The target was an ACB domain-containing protein from Gnathostomata, possibly a single domain of it.

Target sequence: VWFKGESDIFKASVGKVSRFPSNDMMLKFYSYYKQATLGPCNIPRPGFWDAVGKAKWDAWNSLGDMEKEEAMSAYVDEMKLVGSTPTIF

Starting antibody Fv, numbered sequentially along each chain: VH: EVQLVQSGAEVKKPGSSVKVSCKASGYTFFNYWLHWVRQAPGQGLEWIGYIHSLLDRIKYAQKFQGRVTLTSDKSTSTAYMELSSLRSEDTAVYYCARAERPDRGFDVWGQGTTVTVSS VL: DIQMTQSPSSLSASVGDRVTITCRASEHIRNHLSWYQQKPGKVPKLLIYNANNLAEGVPSRFSGSGSGTDFTLTISSLQPEDVATYYCQHVSSDGATFGQGTRLEIK

Structure prediction before any mutation:
Amino acid sequence: VWFKGESDIFKASVGKVSRFPSNDMMLKFYSYYKQATLGPCNIPRPGFWDAVGKAKWDAWNSLGDMEKEEAMSAYVDEMKLVGSTPTIF
Amino acid sequence: EVQLVQSGAEVKKPGSSVKVSCKASGYTFFNYWLHWVRQAPGQGLEWIGYIHSLLDRIKYAQKFQGRVTLTSDKSTSTAYMELSSLRSEDTAVYYCARAERPDRGFDVWGQGTTVTVSS
Amino acid sequence: DIQMTQSPSSLSASVGDRVTITCRASEHIRNHLSWYQQKPGKVPKLLIYNANNLAEGVPSRFSGSGSGTDFTLTISSLQPEDVATYYCQHVSSDGATFGQGTRLEIK
């Protein structure tokens, strides 16, 4: 049930919610997707100049050692709540 | 500069409620775990619960289940802890603290909020 | 809830001594153990995370060891500024529990 790629919808440099679909929602999907496909965050945190990259990294890193299967389930559960067919992530 | 700044001291009567705020700055608030801890006078540290605002994950220590509510406002980077049905043994300093990961310790602490419950 | 038991409850030692504080978990917690220092009148400060990783800015005389259920905090050469209460903590996605604390004083 995995989808490849990343959505360009994740634009927020500071993660501020503006509207639906919100930056927060996109970051949540991003974090579960990265955890489910690559496992725990294992890359260096982006530098201070990359606010969007830092927000994405922080979201992924915050999942810690969450198992890939749990991340997959969380991603799917979130998709069900928004009532949408998953897009390529 | 990463900071957690809490609301001021409270004096409350038994049976009432208190709501303590914790405003974060210098980091992406909603991407971190925010914990609440209290310390009664002369006593040790006691964990109350956590909230992760992005993931909408909340957990309470069993002792506080049913009396505590953790909330947050992502737009103001502020977390709140509300404790109801206050008793004198709830007199304590209440701290907020952040964690980067679920299994890492709390690297930044708020200054603490003294809550005094007396008749 | 997991219980964390520290030993000793208090101890007194001389400057330069090697100090050891232990922490026992009521069940296996892998390396999900942190240590904190709290000086009188101050907020707690993280010393060690994940059992043996030194937090940023913490002097190298502090170290942690152990896994599973038995953990140790060691101060290799006690300094006057190390007077404090020390707490161990289990923390995971299931929640957190602090030990009861160990008060350290200088003889």
């Amino acid at each position: 049930v995995w989808f490849k790629g990343e959505s360009d919808i994740f634009k927020a440099s500071v993660g501020k919610v503006s509207r639906f679909p919100s930056n927060d929602m996109m970051l949540k999907f991003y974090s579960y997707y990265k955890q489910a496909t690559l496992g725990p965050c294992n890359i260096p945190r982006p530098g201070f100049w990359d606010a969007v990259g830092k927000a994405k990294w922080d979201a992924w890193n915050s999942l810690g050692d969450m198992e890939k299967e749990e991340a997959m389930s969380a991603y799917v559960d979130e998709m069900k709540l928004v009532g949408s067919t998953p897009t390529i992530f | 500069e990463v900071q957690l700044v809490q609301s001021g001291a409270e004096v409350k009567k038994p049976g009432s409620s208190v709501k303590v705020s914790c405003k974060a700055s210098g980091y992406t608030f909603f991407n971190y775990w925010l914990h609440w801890v209290r310390q009664a006078p002369g006593q040790g540290l006691e964990w109350i619960g956590y909230i992760h605002s992005l993931l909408d994950r909340i957990k309470y220590a069993q002792k506080f289940q049913g009396r505590v509510t953790l909330t947050s406002d992502k737009s103001t980077s502020t977390a709140y802890m509300e404790l109801s049905s206050l008793r004198s043994e709830d007199t304590a300093v209440y701290y907020c603290a952040r964690a980067e990961r679920p299994d890492r310790g709390f690297d930044v602490w708020g200054q603490g909020t003294t809550v005094t419950v007396s008749s | 809830d997991i219980q964390m038991t520290q030993s000793p409850s208090s101890l007194s030692a001389s400057v330069g001594d090697r100090v050891t504080i232990t922490c026992r978990a009521s069940e296996h917690i892998r390396n999900h153990l942190s240590w904190y220092q709290q000086k009188p009148g101050k907020v707690p400060k993280l010393l060690i995370y994940n059992a043996n990783n030194l937090a940023e800015g913490v002097p190298s005389r502090f170290s942690g060891s152990g896994s599973g259920t038995d953990f140790t905090l060691t101060i290799s050469s006690l300094q006057p500024e190390d007077v404090a209460t020390y707490y161990c903590q289990h923390v995971s996605s299931d929640g957190a529990t602090f030990g009861q604390g160990t008060r350290l004083e200088i003889k």

All structures and effects described here were predicted, and none came from a binding measurement.

Trial 1 combined heavy-chain Y32→R, L54→D and R101→V, and ranked far worse than the starting design. In the parent, heavy-chain Y32 lay against target D58, L54 against target D24, L27 and K28, and R101 hydrogen-bonded to target N61 and the C41 backbone. The variant could not be placed reliably, so its contacts were unknown and no single mutation could be blamed.

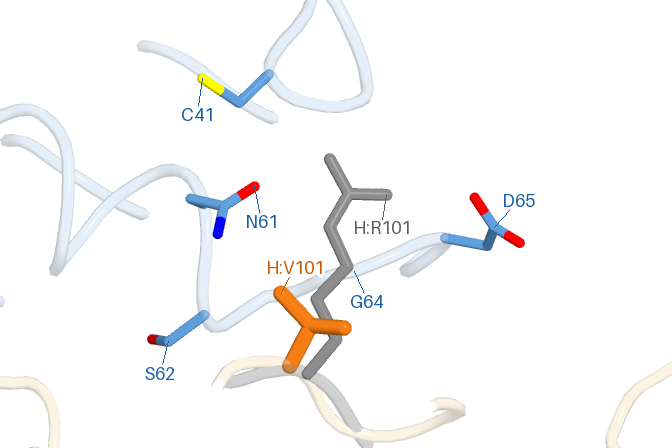
Heavy-chain R101→V, overlaid on the parent's pose, with the old side chain gray, the new one orange and target C41, N61, S62, G64 and D65 blue. Each close-up shows one of several predicted models, with close polar atoms joined by dashes; the description keeps to bonds found in a majority of the models.

In trial 2, heavy-chain T28→V, L55→A and D56→Y made the modelled interaction much weaker. No dependable binding geometry emerged. Heavy-chain T28 had only grazed target D58, so the likelier causes lay in CDR-H2, where L55 had covered target Y32 and L63 and D56 had formed a salt bridge with target K28.

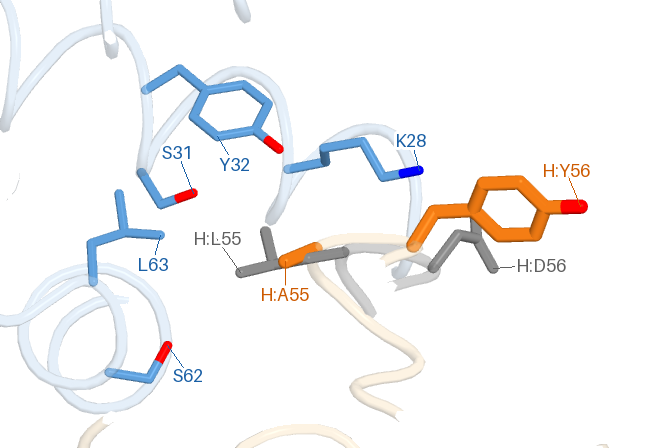
Heavy-chain L55→A and D56→Y beside target K28, S31, Y32 and L63.

Heavy-chain R57→W, alone in trial 3, was predicted to diminish binding. The CDR-H2 arginine had hydrogen-bonded to target Y32 and paired with target E70, whereas tryptophan rested on target M66. The nonpolar contact apparently did not repay the loss of the polar ones.

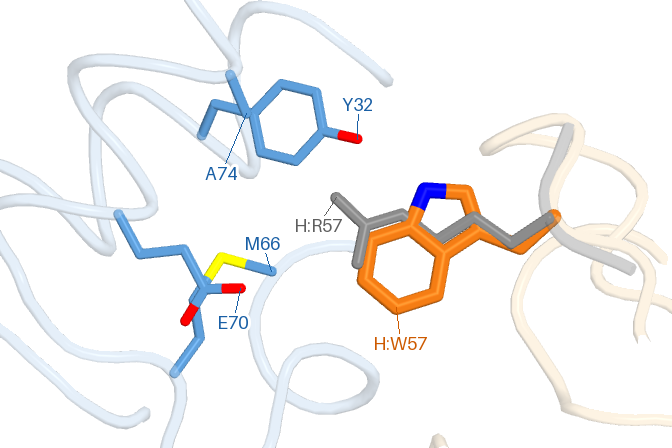
Heavy-chain R57→W with target Y32, M66, E70 and A74.

Trial 4 introduced heavy-chain N31→I, E100→K and P102→A, and the variant ranked better, becoming the parent. In CDR-H1, I31 traded a hydrogen bond to the target A55 backbone for packing on that residue, while staying against target D58 and A59. In CDR-H3, K100 lost the glutamate's hydrogen bond to target N61, and A102 replaced proline's contact with target L63 by a backbone-to-backbone hydrogen bond with target S62. Alanine has the backbone NH that proline lacks, which may have allowed this. Light-chain H32 also gained a hydrogen bond to target D65, although heavy-chain R101 lost its bond to target N61. The credit could not be divided among the mutations.

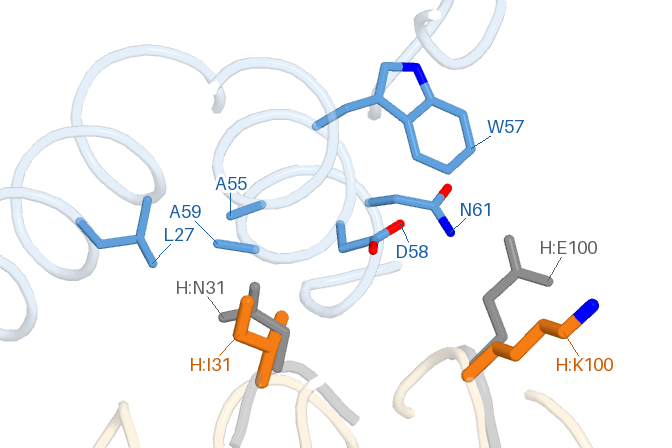
Heavy-chain N31→I and E100→K near target A55, D58, A59 and N61.

With heavy-chain D56→Q and K100→R and light-chain R30→Q, trial 5 gave a weaker modelled interaction. Heavy-chain Q56 held target K28 by a hydrogen bond instead of a salt bridge, and light-chain Q30 gave up the arginine's pairing with target D65 and E67. Heavy-chain position 100 remained at the margin of the interface, so lost charge pairing seemed the likelier cost.

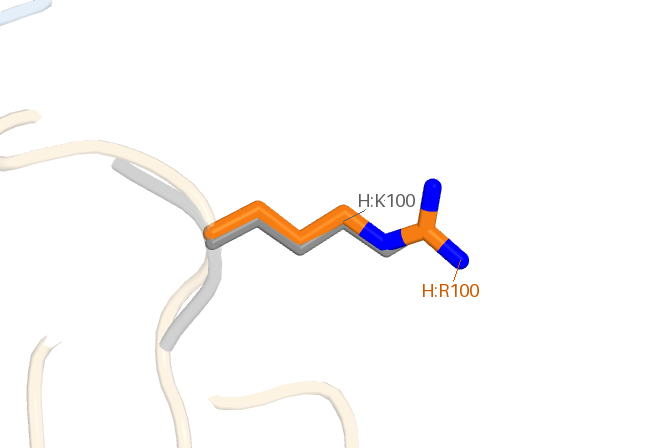
Heavy-chain K100→R, with no target residue near enough to draw.

Trial 6, heavy-chain Y32→P, ranked worse. The tyrosine had both packed against and hydrogen-bonded to target D58, while proline merely brushed target S62. Neighbouring contacts shifted too: heavy-chain I31 left target A55 and D58, and heavy-chain F29 and F30 took over that surface. Proline probably disturbed CDR-H1 as well as removing the ring.

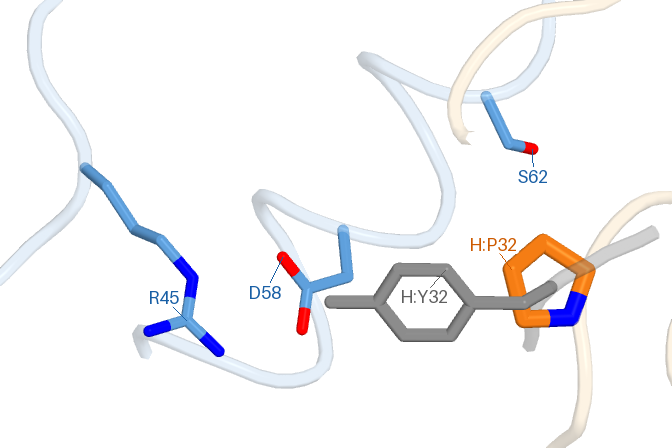
Heavy-chain Y32→P with target R45, D58 and S62.

Heavy-chain A102→I, in trial 7, was predicted to boost binding and was carried forward. The backbone hydrogen bond with target S62 persisted, and the larger side chain made no new contact of its own. Elsewhere, heavy-chain D103 gained a hydrogen bond to the target D65 backbone, and heavy-chain L55 reached target K28. The branched residue may have steadied CDR-H3, though the contacts did not establish this.

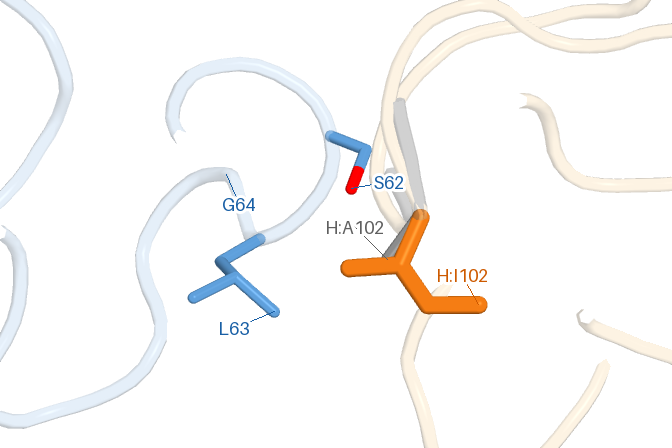
Heavy-chain A102→I alongside target S62, L63 and G64.

Trial 8 joined heavy-chain L54→M and D56→P with light-chain R30→D, and the modelled interaction got weaker. Methionine touched the same target residues as leucine, but proline gave up the salt bridge to target K28. Light-chain D30 no longer engaged target D65 and E67, which would be expected to repel it. Hydrogen bonds from heavy-chain H52 to target S62 and from heavy-chain R57 to target Y32 also disappeared.

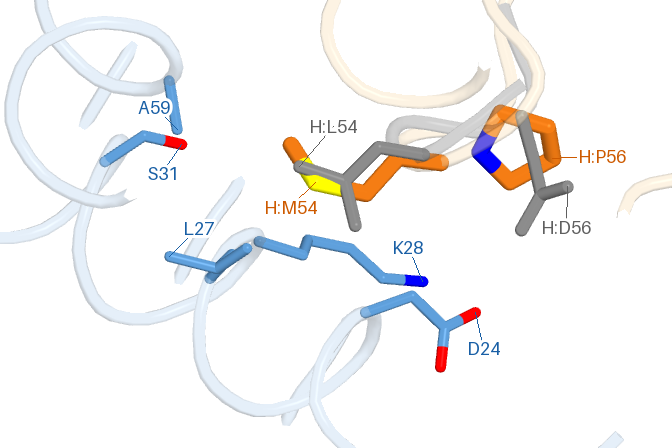
Heavy-chain L54→M and D56→P near target D24, L27 and K28.

In trial 9, heavy-chain Y32→A, R57→K and R101→S ranked worse than the parent. Alanine did not reach target D58. Lysine kept the positive charge but not the bonds to target Y32 and E70, suggesting that arginine's reach and guanidinium group mattered. Serine settled against target S62, whereas heavy-chain R101 had lain along target N61 and G64 and paired with D65.

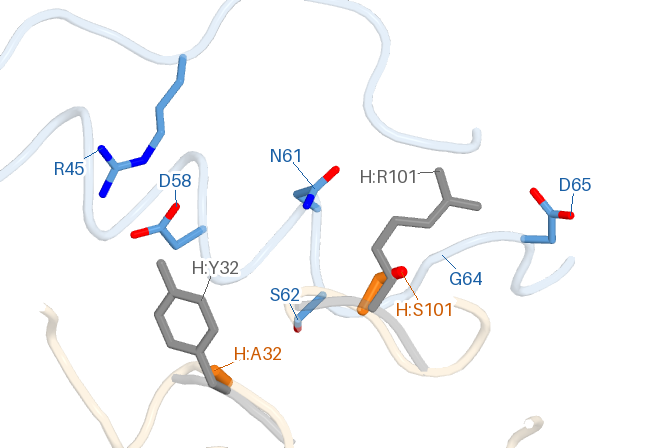
Heavy-chain R101→S and Y32→A with target D58, N61, S62, G64 and D65.

Heavy-chain L54→E, L55→W and D56→Y made up trial 10 and were predicted to diminish binding sharply. All three original residues had contacted target K28, with the leucines also covering target D24, L27 and Y32. The variant had no trustworthy placement, so an acid near target D24, excess bulk and the missing salt bridge remained only possible causes.

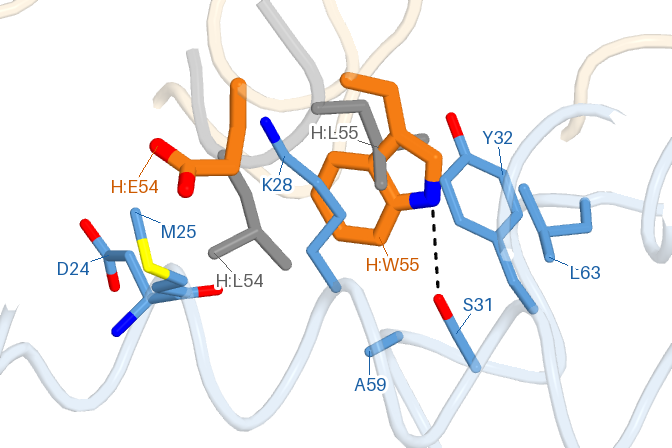
Heavy-chain L55→W and L54→E among target D24, K28, S31, Y32 and L63.

Trial 11 paired heavy-chain W33→E with L55→W and D56→Y, and ranked far worse. Its position on the target was again uncertain. Beyond altering the residues around target K28, it removed the tryptophan that had hydrogen-bonded to the target S62 backbone. Every variant containing heavy-chain D56→Y fared badly, but that mutation was never tested alone.

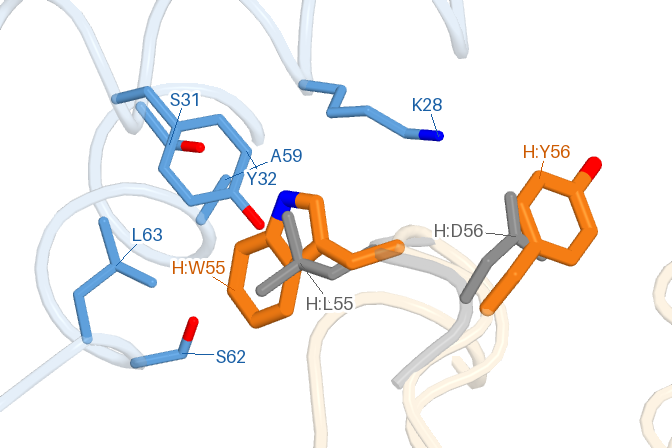
Heavy-chain L55→W and D56→Y, overlaid on the parent's pose, with target K28, S31, Y32 and L63.

For trial 12, heavy-chain L55→R and D103→M and light-chain H32→P left the modelled interaction much weaker. In the parent, heavy-chain L55 had leaned on target K28 and Y32, while heavy-chain D103 and light-chain H32 hydrogen-bonded to target D65. Arginine beside a lysine and a looser hold on target D65 were plausible costs, but there was no reliable complex to check them against.

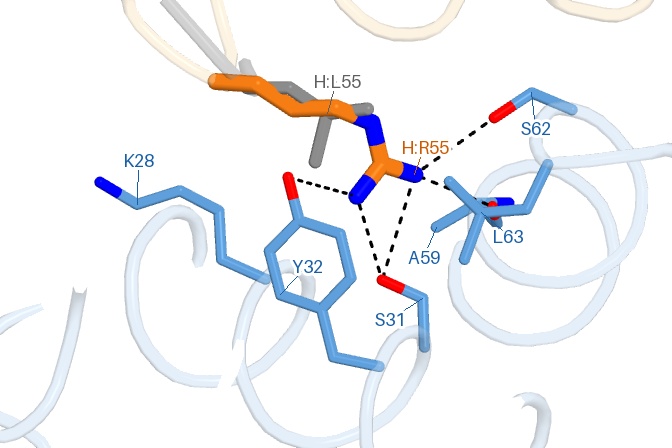
Heavy-chain L55→R near target K28, S31, Y32 and L63.

Trial 13 tested heavy-chain L54→W by itself, and it ranked far worse. Tryptophan retained leucine's contacts with target D24, L27 and K28, extended to A59 and added hydrogen bonds with D24 and K28. However, heavy-chain H52 lost its hydrogen bond to target S62. The bulky ring may have displaced CDR-H2, although the contacts hardly accounted for so large a fall.

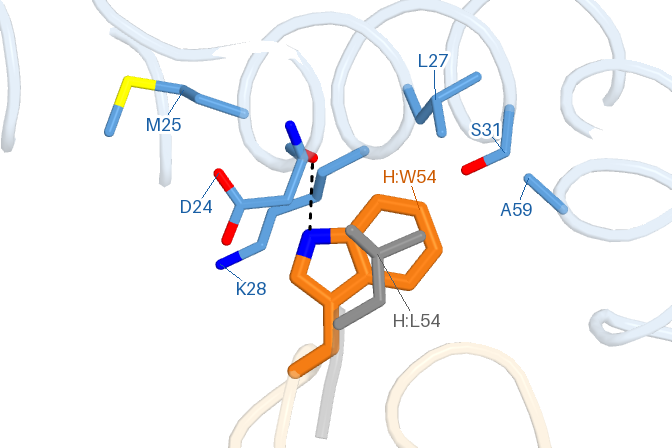
Heavy-chain L54→W with target D24, L27, K28 and A59.

Heavy-chain I31→N, R57→E and R101→S, in trial 14, were predicted to diminish binding greatly. Asparagine recovered its original hydrogen bond to the target A55 backbone but lost isoleucine's packing on target L27 and A55. Removing the arginines broke the salt bridges to target E70 and D65, leaving glutamate just skimming target Y32 and serine against target S62. A more negative binder probably suited this acidic surface poorly.

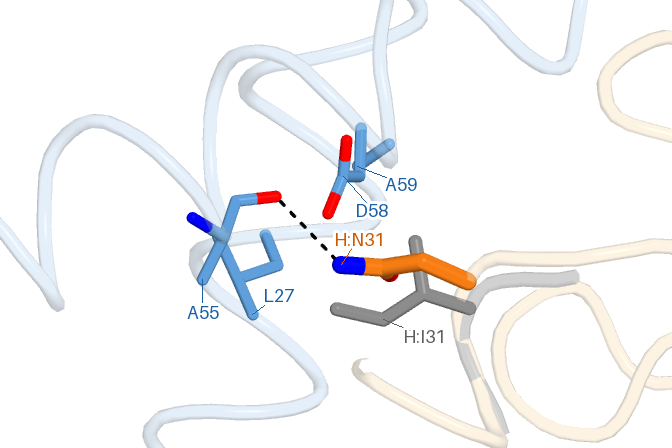
Heavy-chain I31→N beside target L27, A55, D58 and A59.

Trial 15 combined heavy-chain T28→S, Y32→F and L55→F; the modelled interaction got stronger, and this variant became the parent. Heavy-chain position 28 had no lasting contact before or after. Heavy-chain F32 stayed against target D58 without the tyrosine's hydrogen bond. Heavy-chain F55 kept leucine's contacts with target K28 and Y32 and spread onto S31 and L63. Fuller coverage of this patch was the most plausible source of the gain, though no variant isolated it.

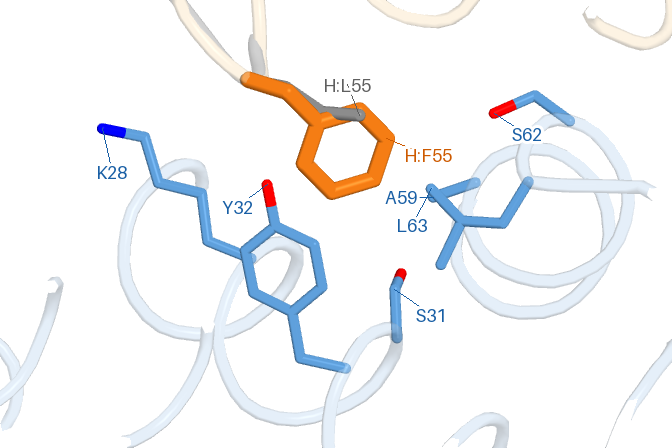
Heavy-chain L55→F among target K28, S31, Y32 and L63.

In trial 16, heavy-chain F32→L, L54→F and D103→N ranked far worse. Heavy-chain L32 lost hold of target D58, F54 stayed on target D24, L27 and K28, and N103 added contact with target D65. Meanwhile, heavy-chain H52 and R57 lost their hydrogen bonds to target S62 and Y32, respectively. The H52 bond had also vanished with methionine and tryptophan at heavy-chain position 54, hinting that longer or bulkier residues there shifted the loop.

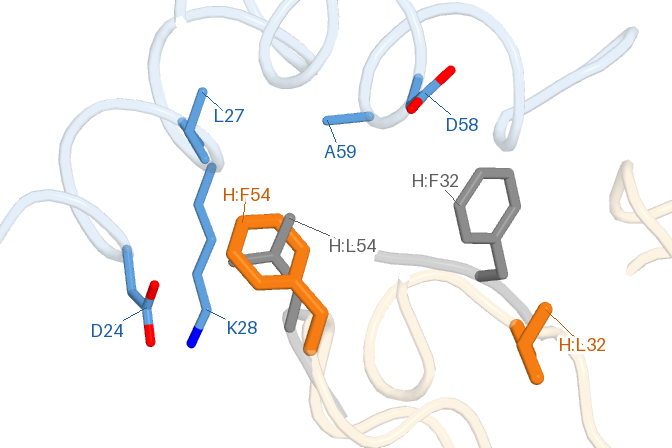
Heavy-chain L54→F and F32→L with target D24, L27, K28, D58 and A59.

Trial 17 isolated heavy-chain D103→N, which was predicted to diminish binding. Asparagine removed a negative charge close to target D65, preserved the hydrogen bond to its backbone and packed against it. Heavy-chain R101 even gained hydrogen bonds to target C41 and N61. These seemingly favorable changes left the result unexplained.

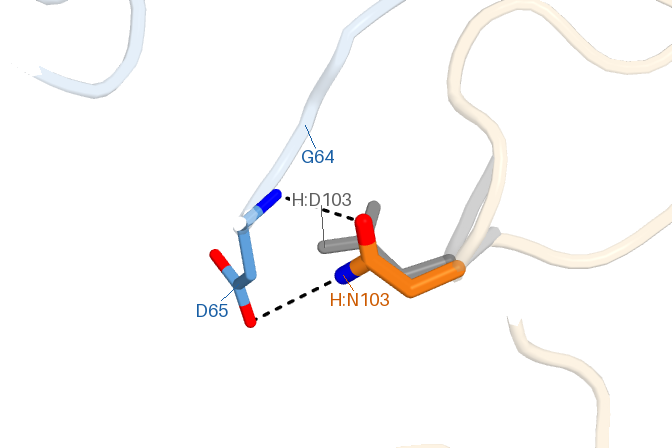
Heavy-chain D103→N next to target G64 and D65.

The best design came from trial 15 and ranked far better than the start, with a confidently predicted interface. It carried heavy-chain T28→S, N31→I, Y32→F, L55→F, E100→K and P102→I, with the light chain unchanged.

Final sequence: VH: EVQLVQSGAEVKKPGSSVKVSCKASGYSFFIFWLHWVRQAPGQGLEWIGYIHSLFDRIKYAQKFQGRVTLTSDKSTSTAYMELSSLRSEDTAVYYCARAKRIDRGFDVWGQGTTVTVSS VL: DIQMTQSPSSLSASVGDRVTITCRASEHIRNHLSWYQQKPGKVPKLLIYNANNLAEGVPSRFSGSGSGTDFTLTISSLQPEDVATYYCQHVSSDGATFGQGTRLEIK

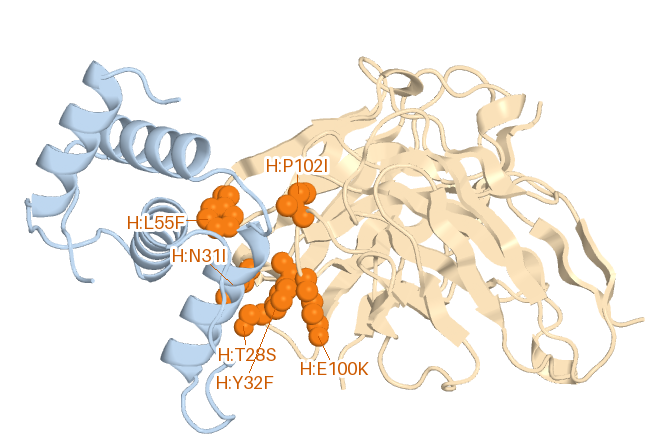
The final complex, with the target pale blue, the binder pale orange and side chains that differ from the start as orange spheres.

Overall, the predictions favored well-fitted nonpolar side chains on the target's helices. In the heavy chain, this meant isoleucine at 31 over target A55, D58 and A59, an aromatic ring at 32 against target D58, leucine at 54 on target D24, L27 and K28, and phenylalanine at 55 across target K28, S31, Y32 and L63. Target S62 was held by hydrogen bonds from heavy-chain W33, H52 and the backbone of position 102, where isoleucine outranked alanine.

Around this core, the predictions favored complementary charges: heavy-chain D56 for target K28, heavy-chain R57 for target E70, heavy-chain R101 for target D65, and light-chain R30 for target D65 and E67. Light-chain H32 and heavy-chain D103 hydrogen-bonded to target D65, with aspartate preferred to asparagine despite the like charge.

They argued against neutralizing or reversing these charges, placing bulk or an acid at heavy-chain 54, removing the ring at heavy-chain 32, and using alanine, arginine or tryptophan at heavy-chain 55. Many of these preferences rested on combined mutations. The clearest warnings came from heavy-chain Y32→P, L54→W, R57→W and D103→N, each of which ranked worse on its own, L54→W by a wide margin even as it added contacts.